The starting design is a 125-residue nanobody that lays its CDR3 loop along a strand of the target, the UPF0250 protein BA177_12630 from Gammaproteobacteria.

Target sequence: MSDEKPSLLEFPCEFPIKMMGRDSAEFQTTARRIVEQHAGPVSDEAIRTSPSRNGRFISITITIDAESQAQLDAIYIDLSAHDDVLVAL

Starting design: DVQLVESGGGLVQPGGSLRLSCAASGFTLSDYNVGWFRQAPGKEREFIGAIIYVVDETYYAISERGRFTISRDNSKNTLYLQMNSLRPEDTAVYYCAADPGKKFIERPRYSMDYWGQGTLVTVSS

Predicted structure:
């Protein structure tokens, strides 16, 4: 497996997951649920929201204690698959 | 067919500025996520920033710290990267990229459908 490369992140680490979707309670609930499925319960203090410049979208950032690259990859794959998630950085 | 052609790279002194251009053909830039990436020697490709068309907002990687500005001229179908306060660690091949998807998901790897050939920026005394 000569193509495998190690992760550049040193785990465990604090990792902010920034997600965007339409400004709705459904999006915020979905974003939190996807992250918690892989990272366990997150406190309200780990969650930050802000509206987009024009107010049509909302950004939610959930900071987790990431344990591995595989954990992060699984979160982003699930975010990518969900219609309500437009951006994940 | 879809093409992206970067220009404006070259040698620049530390502290200098440089503006890169990316001329797009075969599609309308405002209908695509469009952005800039770079790859320094021996390192992985790094996201700089992108204009995400569905939300009509520009996002920058935290590491660039506001020295770089992405802009678009729709009448010329051209994307720009303005780079200020350049440092030797900014030396890299800079790539323009575009993706028609309604979403922009950074991980596990940046997945853009179309890439330019790149333009070399060297920051050296």
């Amino acid at each position: 497996m000569s193509d495998e490369k190690p992760s550049l992140l040193e785990f465990p680490c604090e990792f902010p997951i920034k997600m965007m979707g339409r400004d709705s309670a459904e999006f915020q609930t979905t974003a939190r649920r996807i992250v918690e499925q892989h990272a366990g319960p997150v406190s309200d203090e780990a969650i930050r929201t802000s509206p987009s410049r024009n107010g049509r979208f909302i950004s939610i950032t959930i900071t987790i204690d990431a344990e591995s690259q595989a954990q992060l990859d699984a979160i982003y794959i699930d975010l990518s698959a969900h219609d309500d998630v437009l951006v994940a950085l | 067919d879809v093409q992206l052609v970067e220009s404006g790279g070259g040698l620049v002194q530390p502290g200098g500025s440089l503006r890169l251009s990316c001329a797009a053909s075969g599609f309308t830039l405002s209908d695509y996520n469009v952005g800039w990436f770079r790859q320094a020697p021996g390192k992985e490709r790094e996201f700089i920033g992108a204009i995400i068309y569905v939300v009509d907002e520009t996002y920058y990687a935290i590491s660039e710290r506001g020295r770089f500005t992405i802009s678009r001229d729709n009448s010329k179908n051209t994307l720009y990267l303005q780079m200020n306060s350049l440092r030797p660690e900014d030396t890299a091949v800079y790539y323009c990229a575009a993706d028609p998807g309604k979403k922009f998901i950074e991980r596990p790897r940046y997945s853009m459908d179309y890439w330019g050939q790149g333009t070399l920026v060297t920051v050296s005394s």

All structures, and every judgement of whether a mutation strengthens, weakens or maintains binding, are computed rather than measured. Numbering is sequential along each chain and follows no antibody scheme.

In CDR3, the backbone of Phe104 hydrogen-bonds to that of target Leu86 and Ala88, and Glu106 pairs likewise with Ala88. Binder Lys103, Ile105, Arg107 and Pro108 extend the interface along the target helix bearing Asp73, Tyr76 and Ser80. From CDR2, Ile52, Val55, Glu57 and Tyr59 cover a neighbouring surface that includes target Met20, Arg53, Phe57 and Val87. Each trial mutates the parent sequence, meaning the best design so far.

## Trial 1: E57N and F104Q

For this binder, E57N with F104Q is predicted to hinder binding severely. In the parent, Glu57 hydrogen-bonds to the backbone of target Arg53, and Phe104 rests against target Leu89. The mutant cannot be placed reliably. Polar glutamine may suit the leucine poorly, but neither mutation is tested alone.

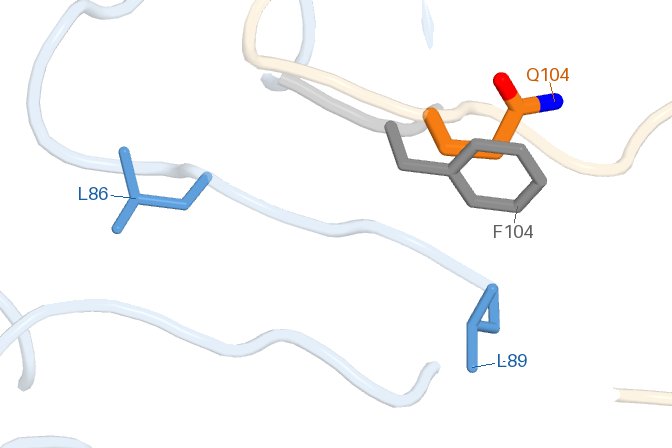
F104Q beside target Leu86 and Leu89, with the old side chain gray, the new one orange and target residues blue. Only one of the repeated predictions is pictured each time, with dashes for its possible hydrogen bonds; the description keeps to bonds found in a majority of the models.

## Trial 2: K102G and E106V

Consider K102G with E106V. Relative to the parent sequence, predicted affinity is greatly raised. Binder position 102 only grazes target Leu86 before and after, while Val106 keeps the backbone bond to target Ala88 and the contact with Leu89. Valine favours strands and is plausibly a better neighbour for leucine than charged glutamate, although glycine may also relax the loop. Both mutations are carried forward.

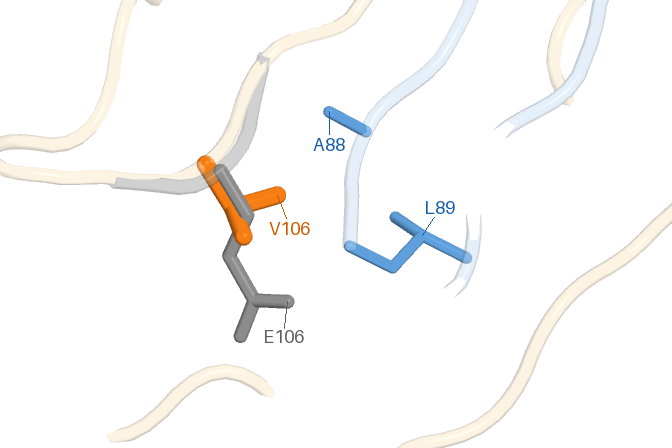
E106V beside target Ala88 and Leu89.

## Trial 3: V55A and I105L

Once V55A and I105L are introduced, the nanobody is expected to become a much weaker binder. The parent's Val55 touches target Met20, Phe57 and Val87, and its Ile105 sits between the target's helix and strand. No dependable complex emerges for the mutant, though shrinking one hydrophobic side chain and reshaping the other could loosen both patches.

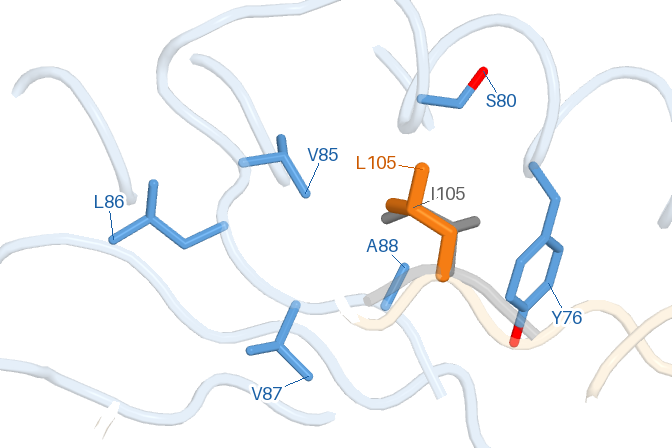
I105L among target Tyr76, Ser80, Val87 and Ala88.

## Trial 4: E57D and Y59F

Under E57D and Y59F, computed affinity moves sharply downward. Binder Asp57 gains a salt bridge to target Arg53, and Phe59 adds target Val87 to the tyrosine's partners, while Lys103 loses contact with target Leu86. These mostly favourable-looking changes do not explain the decline, and the parent sequence stands.

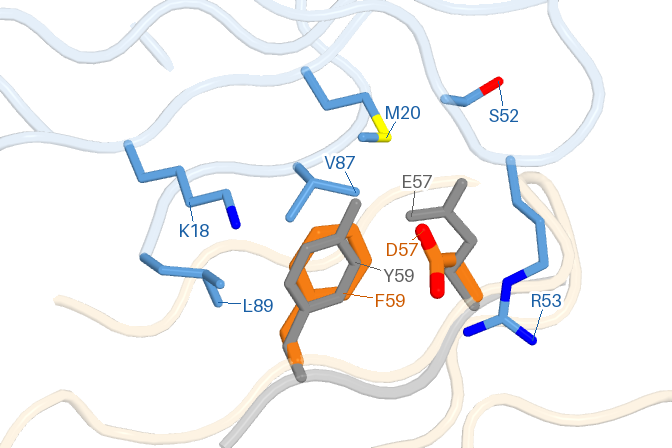
Y59F and E57D with target Lys18, Met20, Arg53, Val87 and Leu89.

## Trial 5: E57Q and Y59W

E57Q with Y59W strongly hinders modelled binding. Binder Gln57 settles against target Met20, which glutamate only brushes, and Trp59 keeps the tyrosine's contacts with target Lys18, Met20 and Leu89. The contacts offer no clear cause; the lost charge or the bulkier ring may be responsible.

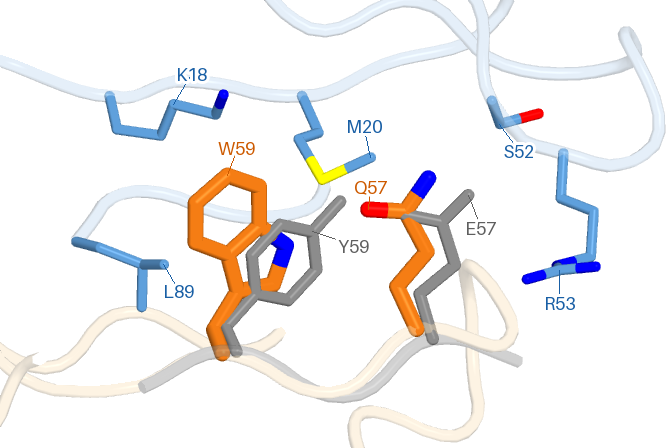
Y59W and E57Q with target Lys18, Met20, Arg53 and Leu89.

## Trial 6: V106Y and P108L

Consider V106Y with P108L. Predicted affinity falls far below that of the parent sequence. Binder Tyr106 keeps its backbone bond and reaches target Tyr76, but Leu108 gives up proline's contacts with target Asp73 and Ile77. Binder Ile105 also parts from target Val87 and Ala88, suggesting that the larger residues unseat the middle of the loop.

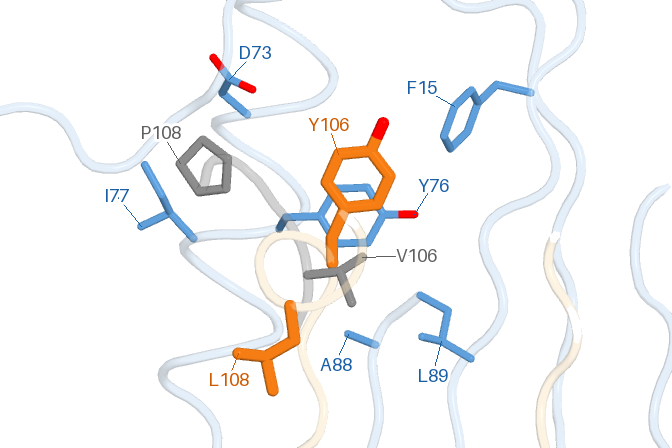
V106Y and P108L with target Asp73, Tyr76, Ile77, Ala88 and Leu89.

## Trial 7: E57W and F104W

With E57W and F104W introduced, the design becomes a far weaker binder in the prediction. The parent's Glu57 lies loosely beside target Met20, Ser52 and Arg53, whereas its Phe104 belongs to the paired strand. Tryptophan may be too large at either site, but the mutant's placement is too uncertain to tell.

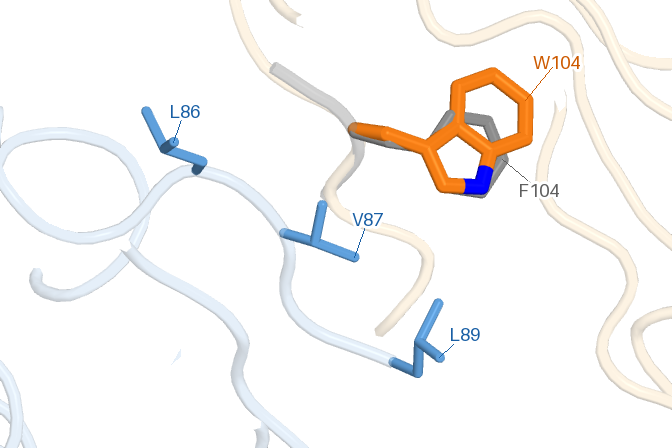
F104W beside target Leu86, Val87 and Leu89.

## Trial 8: I52W and V106I

Under I52W and V106I, expected affinity drops steeply. Binder Ile52 and Val106 meet target Val87 and Leu89, respectively, in the parent, and the mutant finds no convincing arrangement. Crowding by tryptophan seems likelier than harm from isoleucine's extra carbon, although the trial cannot separate them.

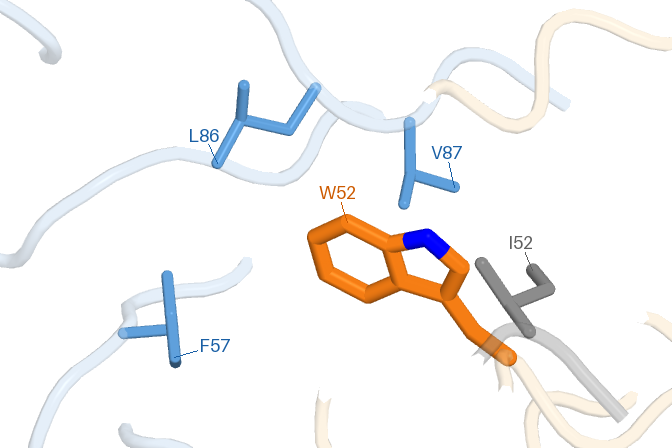
I52W beside target Phe57, Leu86 and Val87.

## Trial 9: G101S and M112F

For this binder, G101S with M112F is predicted to help binding. Neither original residue has a stable target contact; afterwards Ser101 still has none, and Phe112 merely skims target Ser2. Elsewhere, binder Phe37 gains target Glu4, and binder Arg109 meets target Asp3 while approaching the similarly charged Lys5. The benefit may be indirect, perhaps through the shape of CDR3. Both mutations join the parent sequence.

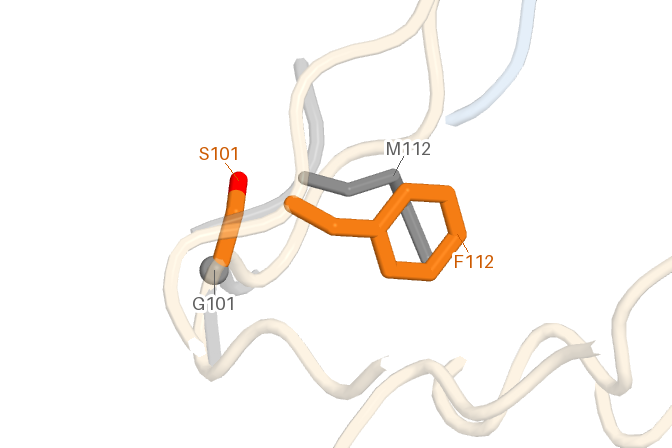
M112F and G101S, with no target residue near enough to draw.

## Trial 10: Y59F and F104L

Consider Y59F with F104L. Relative to the new parent sequence, computed affinity is greatly lowered. Binder Leu104 preserves the backbone pairing, and Phe59 touches target Met20 and Val87 as well as Leu89, although binder Val55 loses Val87. The missing hydroxyl at 59 or ring at 104 may matter more than these contacts reveal.

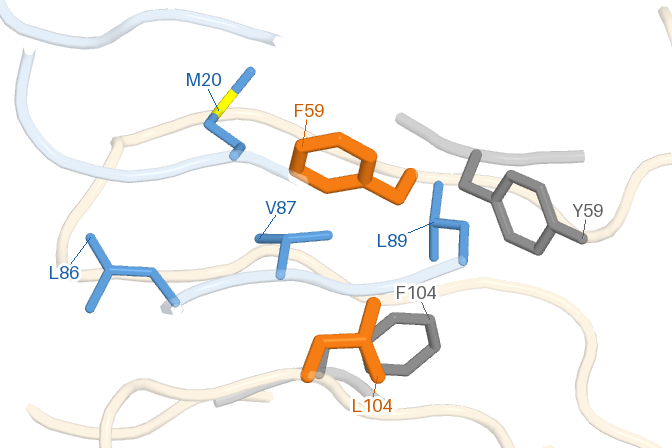
F104L and Y59F with target Met20, Leu86, Val87 and Leu89.

## Trial 11: E57D and P108L

Once E57D and P108L are introduced, the modelled binder becomes much weaker. The shorter Asp57 leaves target Met20, and Leu108 exchanges proline's seat on target Asp73 for glancing contacts further along the helix. Proline's rigid ring may hold the loop in place here, but E57D could equally account for the loss.

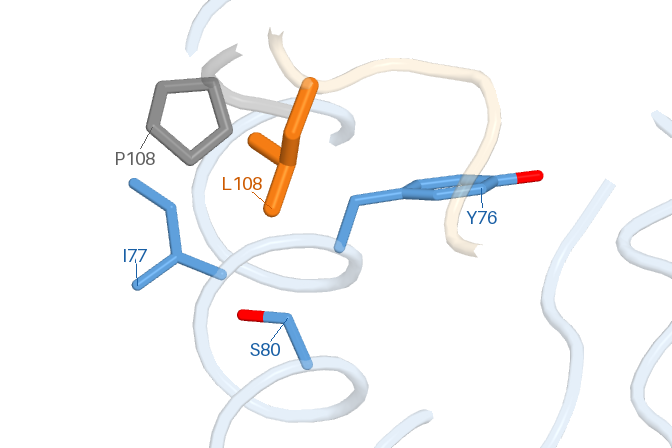
P108L near target Tyr76, Ile77 and Ser80, with the old binder superimposed on the new pose.

## Trial 12: I105L and R107M

Under I105L and R107M, predicted affinity moves far downward. Binder Leu105 keeps target Ser80 and Ala88 but trades Tyr76 and Val87 for Leu79. Binder Met107 retains target Phe15 and Tyr76 and loses Pro6. Isoleucine's branching may fit the groove better, and arginine can offer aromatic rings a positive charge that methionine lacks.

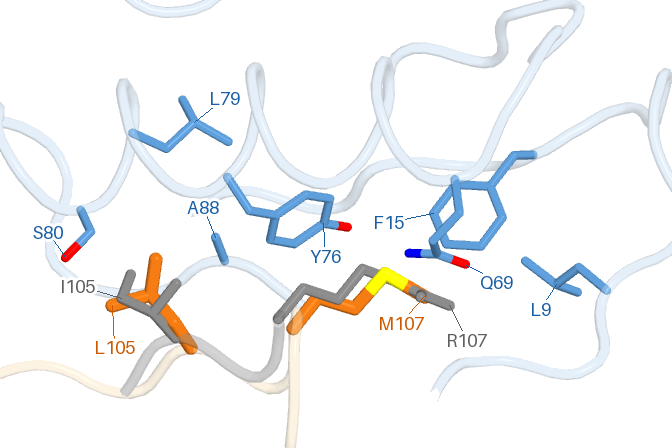
I105L and R107M with target Phe15, Tyr76, Leu79, Ser80 and Ala88.

## Trial 13: R109P and Y110P

For this binder, R109P with Y110P is predicted to be roughly binding-neutral. The prolines abandon the contacts of Arg109 with target Asp3 and Lys5, and of Tyr110 with target Glu4 and Pro6, including a backbone hydrogen bond. The target's N-terminal loop may contribute little, or relief of repulsion from its Lys5 may offset the loss. The parent sequence is retained.

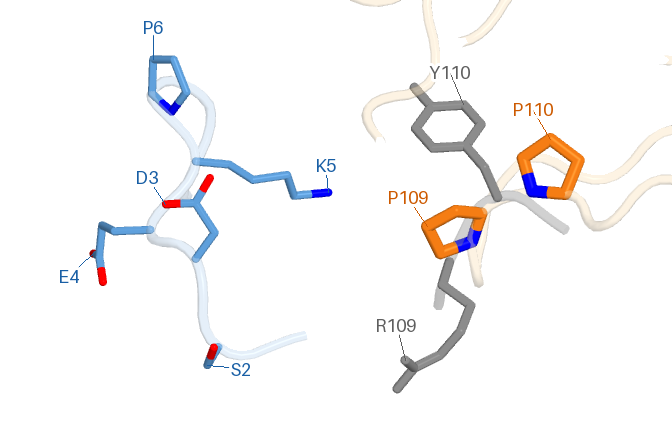
R109P and Y110P beside target Ser2 through Pro6.

## Trial 14: F104L and S111Y

Consider F104L with S111Y. Expected affinity is lowered substantially. Binder Leu104 again keeps its backbone bonds, while Tyr111 loses serine's faint contact with target Ser2, and the nanobody shifts on the target. This fits a preference for phenylalanine at 104, though the bulky tyrosine could also displace the loop.

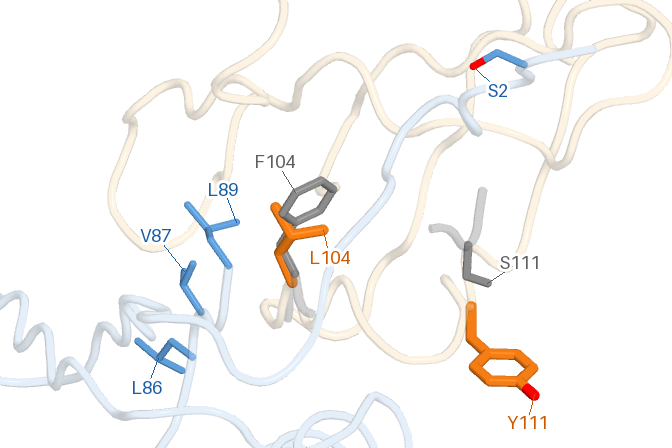
F104L and S111Y with target Ser2, Leu86, Val87 and Leu89.

## Trial 15: G102S and Y110N

Once G102S and Y110N are introduced, predicted binding becomes neither appreciably tighter nor weaker. Binder Ser102 grazes target Leu86 as glycine does, and Asn110 releases target Glu4 and Pro6. Binder Pro108 regains target Ile77, which may compensate, but the result again suggests that the N-terminal contacts are dispensable. Neither mutation is kept.

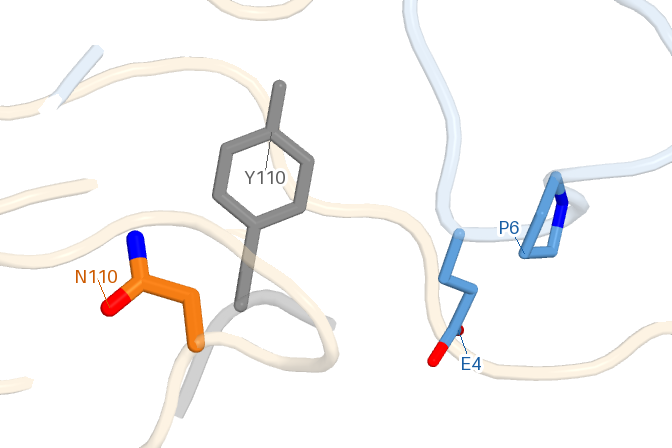
Y110N beside target Glu4 and Pro6.

## Trial 16: K103M and P108F

Under K103M and P108F, modelled affinity declines sharply. Binder Lys103 hydrogen-bonds to the backbone of target Ser80, His82 and Val85, where a helix ends and exposed carbonyls typically welcome a positive charge. Methionine only leans against Ser80, and binder Phe108 loses target Asp73. Either loss could explain the outcome.

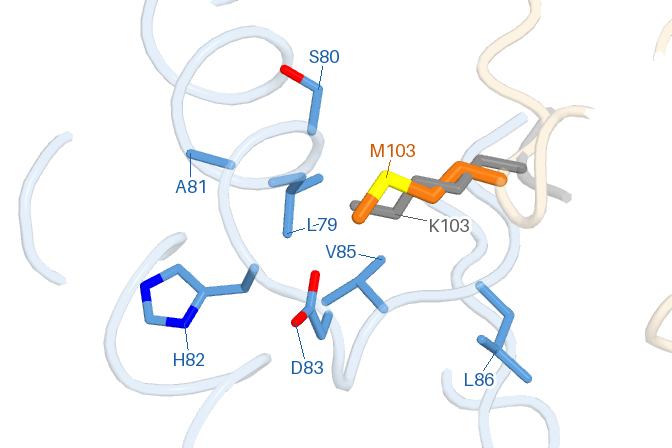
K103M with target Ser80, His82, Val85 and Leu86.

## Trial 17: F104L and R107T

F104L with R107T is computed to hinder binding heavily. The parent's Phe104 lies against target Leu89, and its Arg107 spans target Pro6, Phe15 and Tyr76. Threonine is probably too short for that role, but without a trustworthy mutant structure the cause remains open.

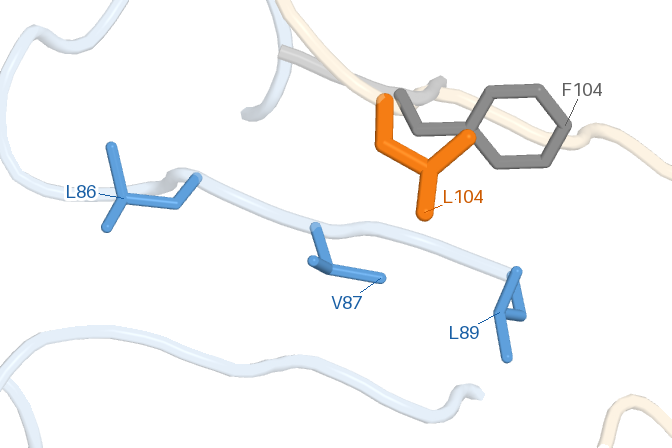
F104L beside target Leu86, Val87 and Leu89.

## The final design and the target's preferences

The best design comes from trial 9. It carries G101S, K102G, E106V and M112F, and is predicted to bind far better than the starting design, with a confidently modelled interface.

Final design: DVQLVESGGGLVQPGGSLRLSCAASGFTLSDYNVGWFRQAPGKEREFIGAIIYVVDETYYAISERGRFTISRDNSKNTLYLQMNSLRPEDTAVYYCAADPSGKFIVRPRYSFDYWGQGTLVTVSS

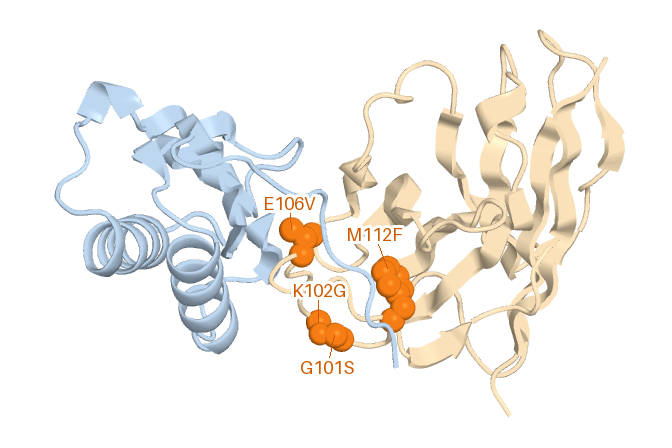
The final complex, with the target pale blue, the binder pale orange and side chains that differ from the start as orange spheres.

The predictions favour a CDR3 that pairs with the target strand from Leu86 to Leu89 while gripping the adjacent helix. On the binder, this means lysine at 103 for the helix end, phenylalanine at 104, isoleucine in the groove at 105, a compact hydrophobic valine at 106, arginine against the target's aromatic rings at 107, and proline at 108. In CDR2, they favour keeping aliphatic Ile52 and Val55 together with Glu57 and Tyr59. Because all mutations come in pairs, these individual preferences are inferences.

Binder positions 109 and 110 appear tolerant, and 102 accepts glycine or serine. The changes to avoid are added aromatic bulk within the main interface and even conservative-looking swaps such as E57D, Y59F, F104L and I105L, each of which appears only in designs with much weaker predicted binding.